Substitutions in a nanobody designed against a putative pterin-4-alpha-carbinolamine dehydratase

The target was a putative pterin-4-alpha-carbinolamine dehydratase from Bacteroidota.

Target sequence: MKKLSEQEIESQLAKLDGWDYANGAIETSFEFKDFKETFSVMTRIAFECEAQGHHPDWSNVYNSLHIRLNTHDVGGLTEKDFKLAHSIEAIIESE

Starting nanobody, numbered sequentially along the chain: EVQLVESGGGLVQPGGSLRLSCAASGRGFYINIMAWYRQAPGKGRELVAGINRDGDTIYADSVKGRFTISRDNAKNTLYLQMNSLRPEDTAVYYCAAVRPPSVDLYNIDLDTFQYWGQGTLVTVSS

Modelled complex:
């Protein structure tokens, strides 16, 4: 598993709208109608995380979901972080 | 993805008023900053006003006191109340948005915004 260089990260971010890069991680927020919708979406994301073997550092308060991705084993970002970010975006858009 | 649709443009006499609206579609997306930009014929896009979720605002000097930006966070809808319109306000007005919460309202420029509407024409003429 390869830690991405800053140039590789910039390239990956150009393909990923709505995510910020800071402190060795990428992160974003989502806001849904209510808690039921938020929890439902988190459940779909959780199953995808298990399928990919990669999990976010995330938090939820009522209808707000904040997601932070990195790869702890390398102390930075890998392709797994961007793959999961794209999957999360696809799940949100399909709702 | 976030889609932005402007409405409310039209022809108005000098001294008149218009209210622009911008509806953001796209379920589940948190939108940090929304802004109005405008582009007059033969010129680049320029910031008119910006607003964050807390209601903090910035305005271009040319519109201060005449224009008021506001937003409805629950509907992800942006508004621009334009009063005391002048011929130099004639432009296509664009809605713009950026998602990540880390973006600072007081450090925005044209490249900050990731989502743009198609624009609505405002013509101020006798």
């Amino acid at each position: 598993m390869k830690k991405l260089s800053e140039q590789e990260i910039e390239s990956q971010l150009a393909k990923l709208d709505g995510w910020d890069y800071a402190n060795g991680a990428i992160e974003t927020s989502f806001e849904f109608k209510d808690f039921k919708e938020t929890f439902s979406v988190m459940t779909r994301i959780a199953f995808e995380c298990e399928a990919q073997g990669h999990h976010p550092d995330w938090s939820n308060v009522y209808n707000s979901l904040h997601i932070r991705l990195n790869t702890h084993d390398v102390g930075g970002l890998t392709e797994k972080d961007f793959k999961l970010a794209h999957s999360i975006e696809a799940i949100i858009e399909s709702e | 993805e976030v889609q932005l649709v402007e409405s409310g443009g039209g022809l108005v006499q000098p001294g008149g008023s218009l209210r622009l609206s911008c509806a953001a579609s796209g379920r589940g997306f948190y939108i940090n900053i929304m802004a109005w930009y405008r582009q007059a014929p033969g010129k680049g896009r320029e910031l008119v006003a910006g607003i964050n979720r807390d209601g903090d605002t910035i305005y271009a000097d040319s519109v201060k006191g005449r224009f008021t930006i506001s937003r409805d966070n629950a509907k992800n809808t942006l508004y621009l109340q334009m009063n005391s319109l002048r011929p130099e306000d004639t432009a296509v007005y664009y809605c713009a948005a950026v998602r990540p919460p880390s973006v600072d309202l007081y450090n925005i420029d044209l490249d900050t915004f990731q989502y743009w509407g198609q624009g609505t024409l405002v013509t101020v003429s006798s």

All structures and binding outcomes were predictions drawn from modeled interfaces, not measurements.

Candidate 1 combined p.Gly28Trp in CDR1 with p.Gln114His in CDR3 and scored below its parent, the starting design. Binder Gly28 had formed a backbone hydrogen bond with target Glu31, while Gln114 only grazed target Asp17 and Gly18. The variant could not be placed reliably. Tryptophan may have crowded the backbone pairing, but its effect was not isolated.

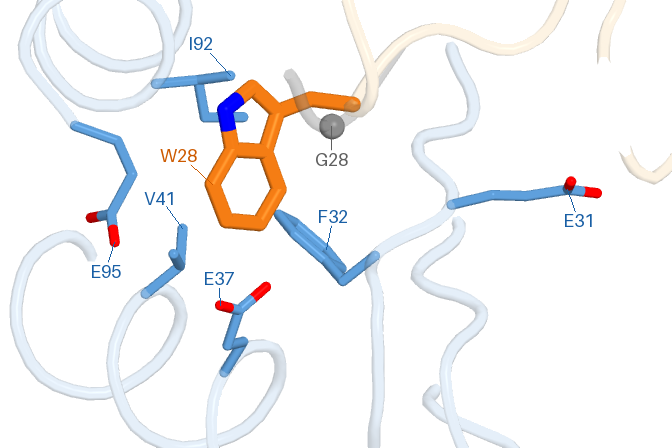
Substitution p.Gly28Trp near target Glu31, Phe32 and Ile92, with the old residue in gray, the new in orange and the target in blue. Only one of the repeated predictions is pictured each time, with dashes for its possible hydrogen bonds; the text goes by what most predictions agree on, which may be fewer bonds.

Candidate 2, carrying p.Arg53Ala in CDR2 and p.Arg99Gly in CDR3, was a poorer predicted binder than the parent. The arginines had formed salt bridges with target Glu31 and Glu89, respectively. Losing one or both charge pairs was a plausible cause, although no dependable complex was obtained.

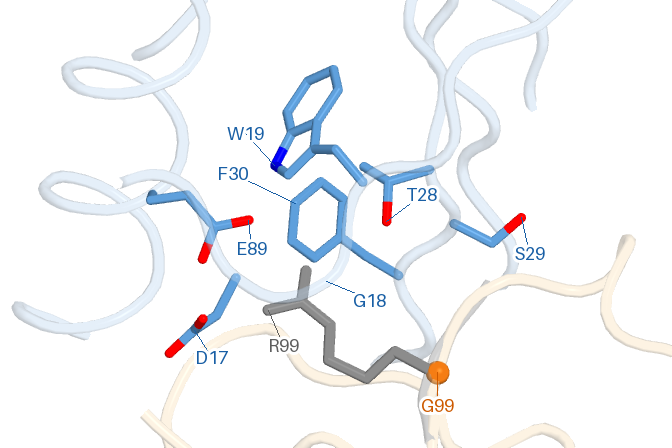
Substitution p.Arg99Gly, overlaid on the parent's pose, near target Gly18 and Glu89.

Candidate 3, p.Gln114Lys, left predicted binding about the same and was not retained. Lysine packed against target Asp17, which glutamine had only brushed, but formed no salt bridge despite its complementary charge.

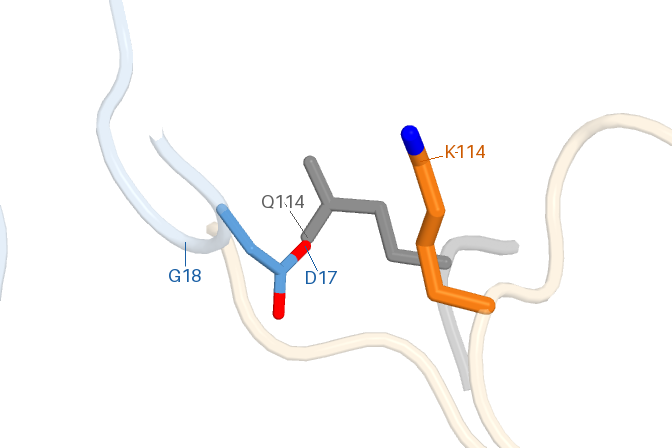
Substitution p.Gln114Lys beside target Asp17 and Gly18.

Candidate 4, p.Phe29Leu in CDR1, scored far above the parent and replaced it. Phenylalanine had rested against target Phe30 and Ile92, whereas leucine formed a backbone-to-backbone hydrogen bond with target Glu31. Binder Arg27 exchanged its salt bridge to target Glu37 for contacts with Glu93. The smaller side chain may have let the loop settle against the target strand.

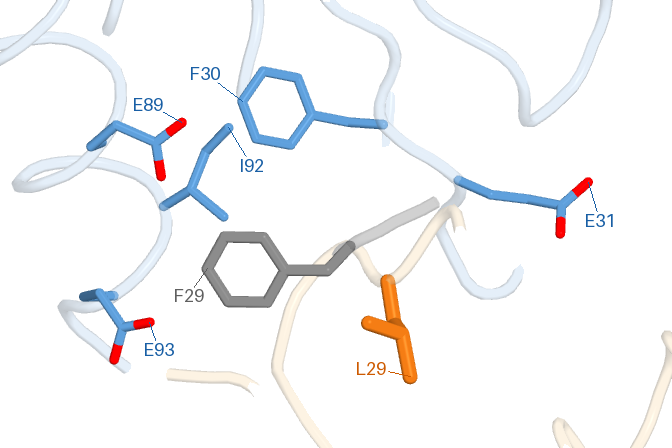
Substitution p.Phe29Leu with target Phe30, Glu31 and Ile92.

In candidate 5, p.Gly28Asn and p.Tyr30Leu made predicted binding far weaker. In the parent, Gly28 had bonded to the backbone of target Glu31, and Tyr30 had lain along target Ser29, Phe30 and Glu31. Leucine may have covered this strand less well than a flat ring, but the variant's placement was too uncertain to tell.

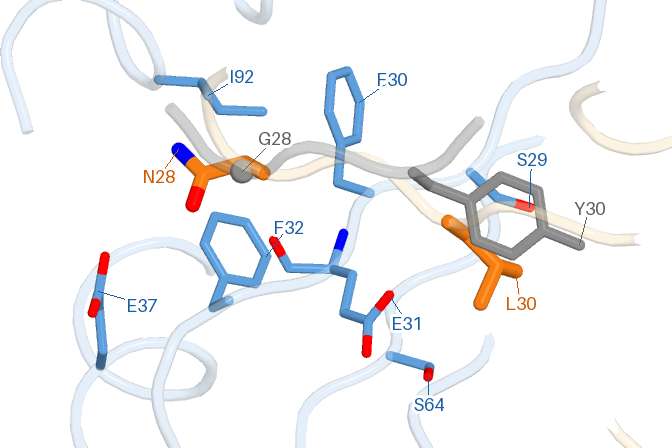
Substitutions p.Gly28Asn and p.Tyr30Leu near target Ser29, Phe30 and Glu31.

Candidate 6 paired p.Gly28Asn with p.Pro100Gln in CDR3, was a far better predicted binder and became the parent. Binder Asn28 kept a hydrogen bond to the backbone of target Glu31 and added packing against target Phe30. Binder Gln100 lost proline's contact with target Trp19 but hydrogen-bonded to Asp20, and binder Arg27 regained its salt bridge. Both new amides offered hydrogen-bond donors to target oxygens, and neither could be credited alone.

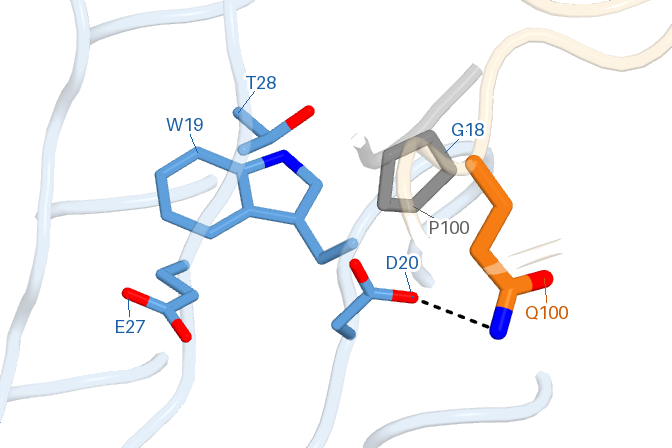
Substitution p.Pro100Gln beside target Gly18, Trp19 and Asp20.

Candidate 7, with p.Asn28Gly and p.Gln100Ser, scored far below this parent. The smaller residues still hydrogen-bonded to target Glu31 and Asp20, but no longer packed against target Phe30, Gly18 and Asp20. Hydrogen bonds alone therefore seemed insufficient at one or both positions.

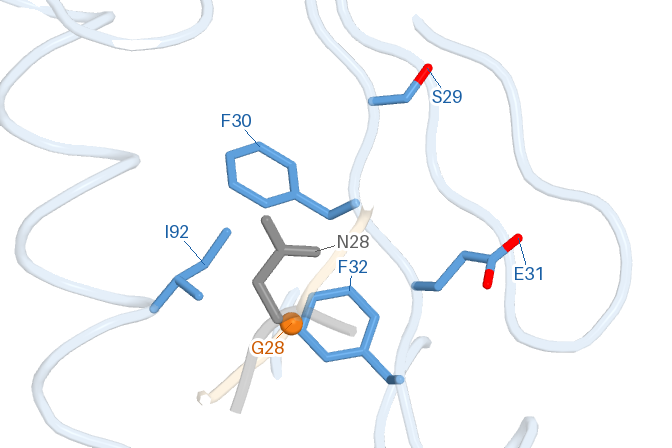
Substitution p.Asn28Gly near target Phe30 and Glu31.

Candidate 8 carried p.Asp56Ser in CDR2 and p.Gln100Ser, and its predicted binding was much weaker. Binder Asp56 had made no stable target contact, so suspicion fell on shortening Gln100, which had lain against target Gly18 and Asp20. Without a reliable structure, an indirect role for Asp56 remained possible.

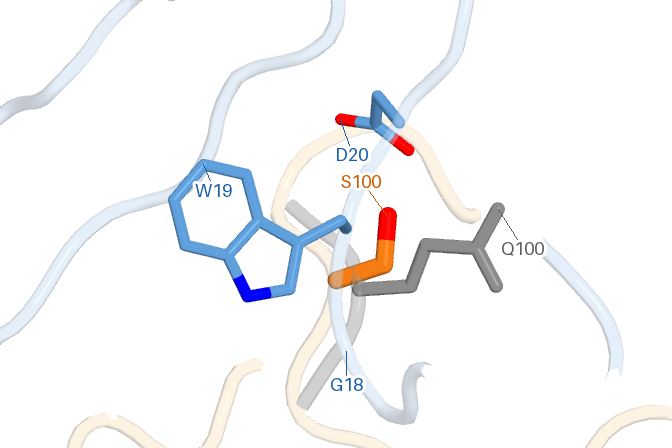
Substitution p.Gln100Ser, overlaid on the parent's pose, near target Gly18, Trp19 and Asp20.

Candidate 9, p.Ser102Met in CDR3, scored about level with the parent and was not kept. Methionine preserved the backbone hydrogen bond to target Asp20 and traded serine's side-chain bond for packing against target Asp20, Ala22 and Glu27. The exchange appeared roughly even.

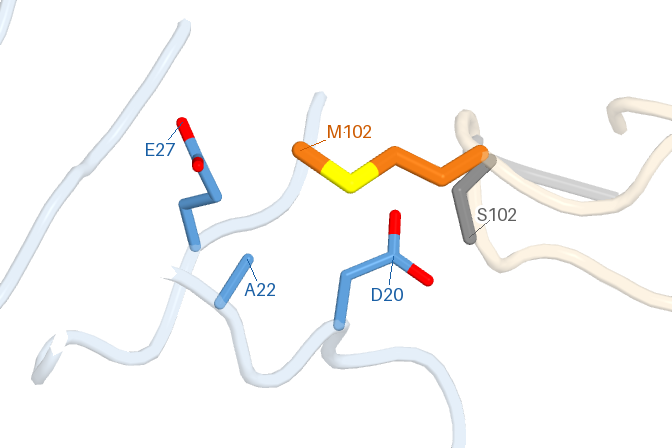
Substitution p.Ser102Met with target Asp20, Ala22 and Glu27.

With p.Leu29Ile and p.Tyr30Phe, candidate 10 was a much poorer predicted binder. The new phenylalanine retained tyrosine's packing against target Ser29 and Phe30, but binder Ile29 lost the backbone bond to target Glu31 and scarcely reached it. Isoleucine's branching near the backbone may have disturbed the pairing, although the missing tyrosine hydroxyl could also have mattered.

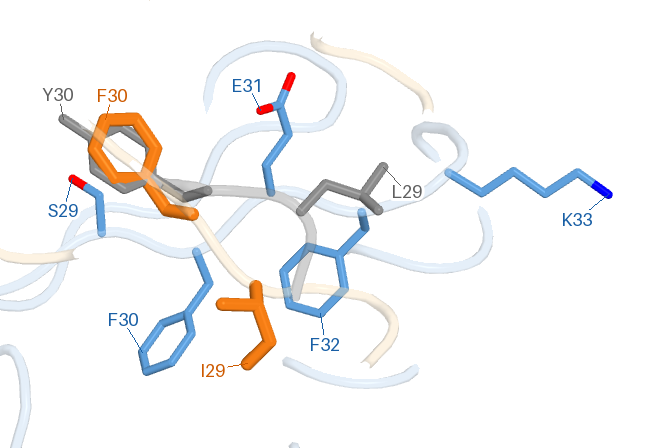
Substitutions p.Leu29Ile and p.Tyr30Phe near target Ser29, Phe30 and Glu31.

Candidate 11 joined p.Gln100Ser to p.Pro101Arg and scored far below the parent. Binder Pro101 had touched target Thr28, whereas arginine hydrogen-bonded to target Asp20, Ser29 and His66. Binder Ser100 again lacked glutamine's packing. The added bonds apparently could not offset that loss, the loss of proline's rigidity, or both.

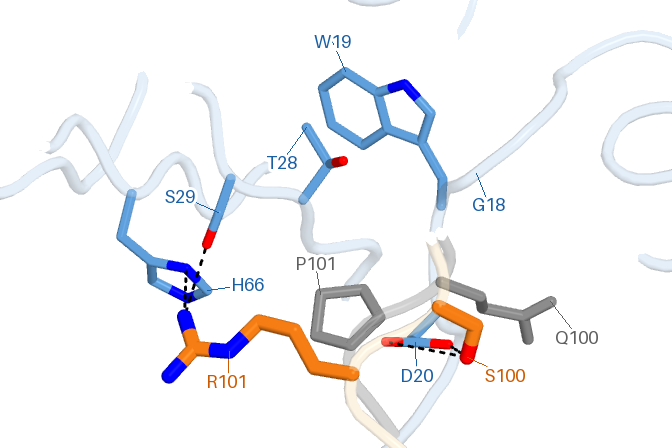
Substitutions p.Gln100Ser and p.Pro101Arg with target Asp20, Thr28, Ser29 and His66.

In candidate 12, p.Tyr30Met greatly weakened predicted binding. Methionine kept tyrosine's contacts with target Ser29 and Phe30 and also reached Glu31, while binder Pro101 lost contact with target Thr28. These small shifts did not explain so large a drop.

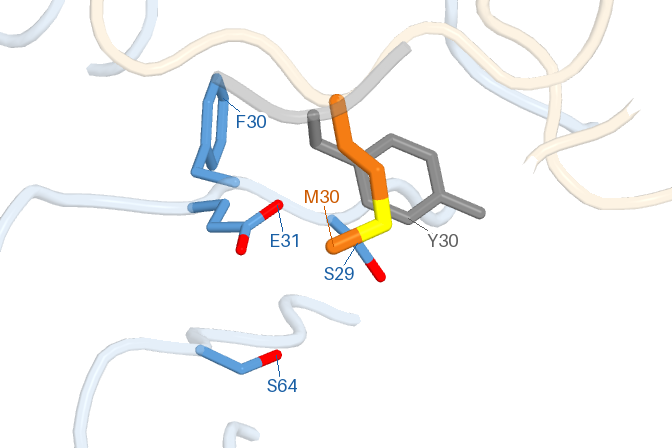
Substitution p.Tyr30Met beside target Ser29, Phe30 and Glu31.

Candidate 13, combining p.Ser102Met and p.Gln114Arg, scored above the parent and succeeded it. Binder Met102 packed against target Asp20 and Ala22, and Arg114 turned a marginal contact into a salt bridge with target Asp17. Binder Gln100 lost its hydrogen bond to target Asp20. Because methionine alone had been neutral, arginine probably supplied the gain, perhaps in concert with it, through a charge pair that lysine had not made.

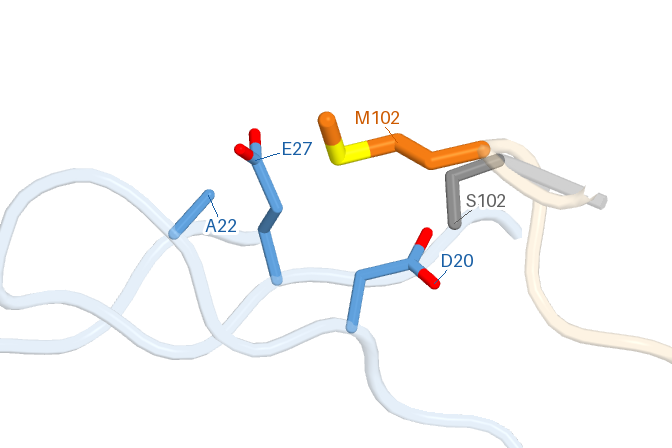
Substitution p.Ser102Met near target Asp20, Ala22 and Glu27.

Candidate 14 introduced p.Pro101Leu and p.Tyr115Pro and was a far poorer predicted binder. Leucine kept contact with target Ser29 and added a backbone bond to Asp20, but left Thr28. Binder Pro115 lost tyrosine's packing and hydrogen bond with target Asp17. Binder Asn28 and Leu29 also lost their bonds to target Glu31, suggesting that changes in CDR3 had unsettled CDR1.

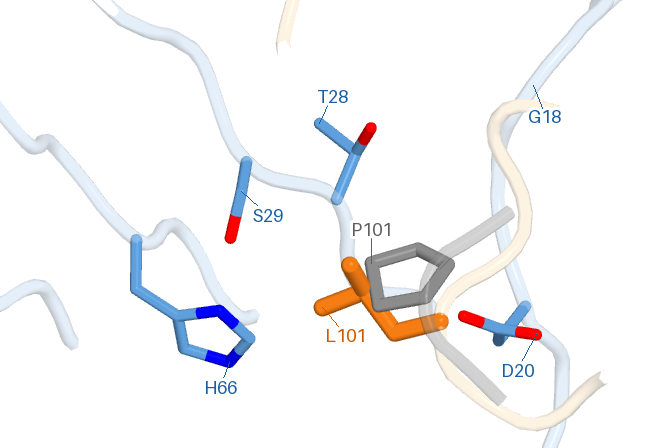
Substitution p.Pro101Leu with target Asp20, Thr28 and Ser29.

For candidate 15, with p.Leu29Glu and p.Pro101Tyr, predicted binding was far weaker. Binder Leu29 had lain against target Glu31, and Pro101 against target Thr28 and Ser29. Repulsion between glutamates and crowding by tyrosine were both plausible, but no trustworthy complex was available to distinguish them.

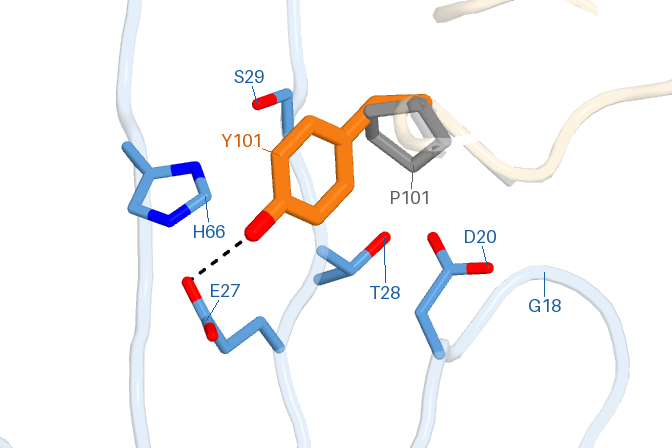
Substitution p.Pro101Tyr near target Thr28, Ser29 and His66.

Candidate 16, bearing p.Arg27Tyr and p.Met102Phe, scored far below the parent. Binder Arg27 had paired with target Glu37, bonded to the Ser94 backbone and packed against Phe32 and Ile92. Tyrosine could not supply that charge, and phenylalanine may have fitted target Asp20 and Ala22 less readily than flexible methionine. The variant's binding geometry remained unresolved.

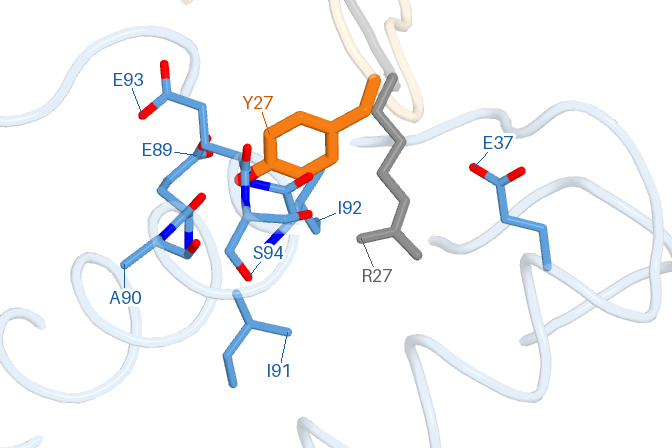
Substitution p.Arg27Tyr, overlaid on the parent's pose, near target Glu37, Ile92 and Ser94.

In candidate 17, p.Arg27Gln and p.Tyr30Phe gave a much poorer predicted binder. Glutamine contacted target Ile92 and Glu95 but lacked the salt bridge to Glu37. Phenylalanine stayed against target Ser29 and Phe30 but no longer touched Glu31. Either loss could have contributed.

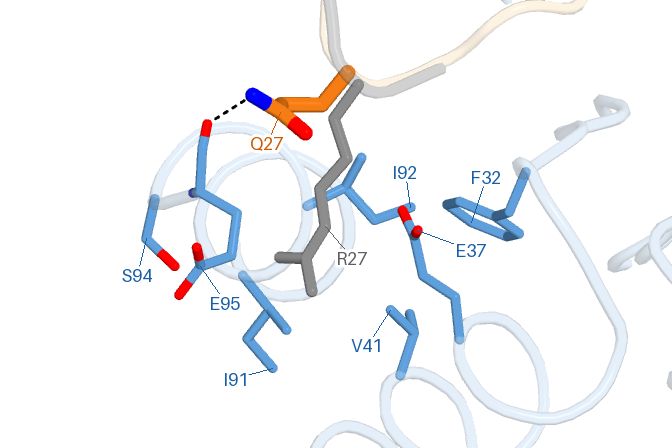
Substitution p.Arg27Gln with target Glu37, Ile92 and Glu95.

Candidate 13 was the best design overall. It carried p.Gly28Asn, p.Phe29Leu, p.Pro100Gln, p.Ser102Met and p.Gln114Arg, had a confidently modeled interface and scored far above the starting design.

Final sequence: EVQLVESGGGLVQPGGSLRLSCAASGRNLYINIMAWYRQAPGKGRELVAGINRDGDTIYADSVKGRFTISRDNAKNTLYLQMNSLRPEDTAVYYCAAVRQPMVDLYNIDLDTFRYWGQGTLVTVSS

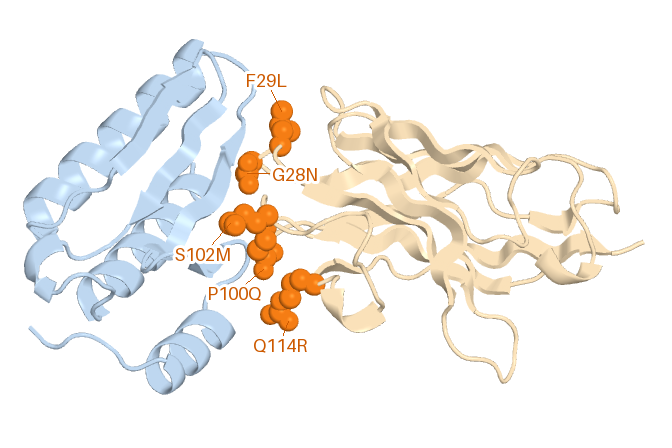
The final complex, with the target in pale blue, the binder in pale orange and side chains differing from the start as orange spheres.

Overall, the predictions favored a binder that followed the target's Ser29 to Glu31 strand and met the surrounding acidic residues with arginines. Binder Arg27, Arg53, Arg99 and Arg114 paired with target Glu37, Glu31, Glu89 and Asp17, respectively. In CDR1, single substitutions supported leucine over phenylalanine at position 29 and tyrosine over methionine at 30. The preferred binder also had amides able to pack at 28 and 100, proline at 101 and tyrosine at 115, while 102 accepted serine or methionine.

The predictions disfavored removing the interface arginines, shortening binder position 100 to serine, or replacing binder Tyr30, Pro101 or Tyr115. They also went against tryptophan at 28, isoleucine or glutamate at 29 and phenylalanine at 102. Except for p.Tyr30Met, these cautions came from paired substitutions, so the share of each residue remained uncertain.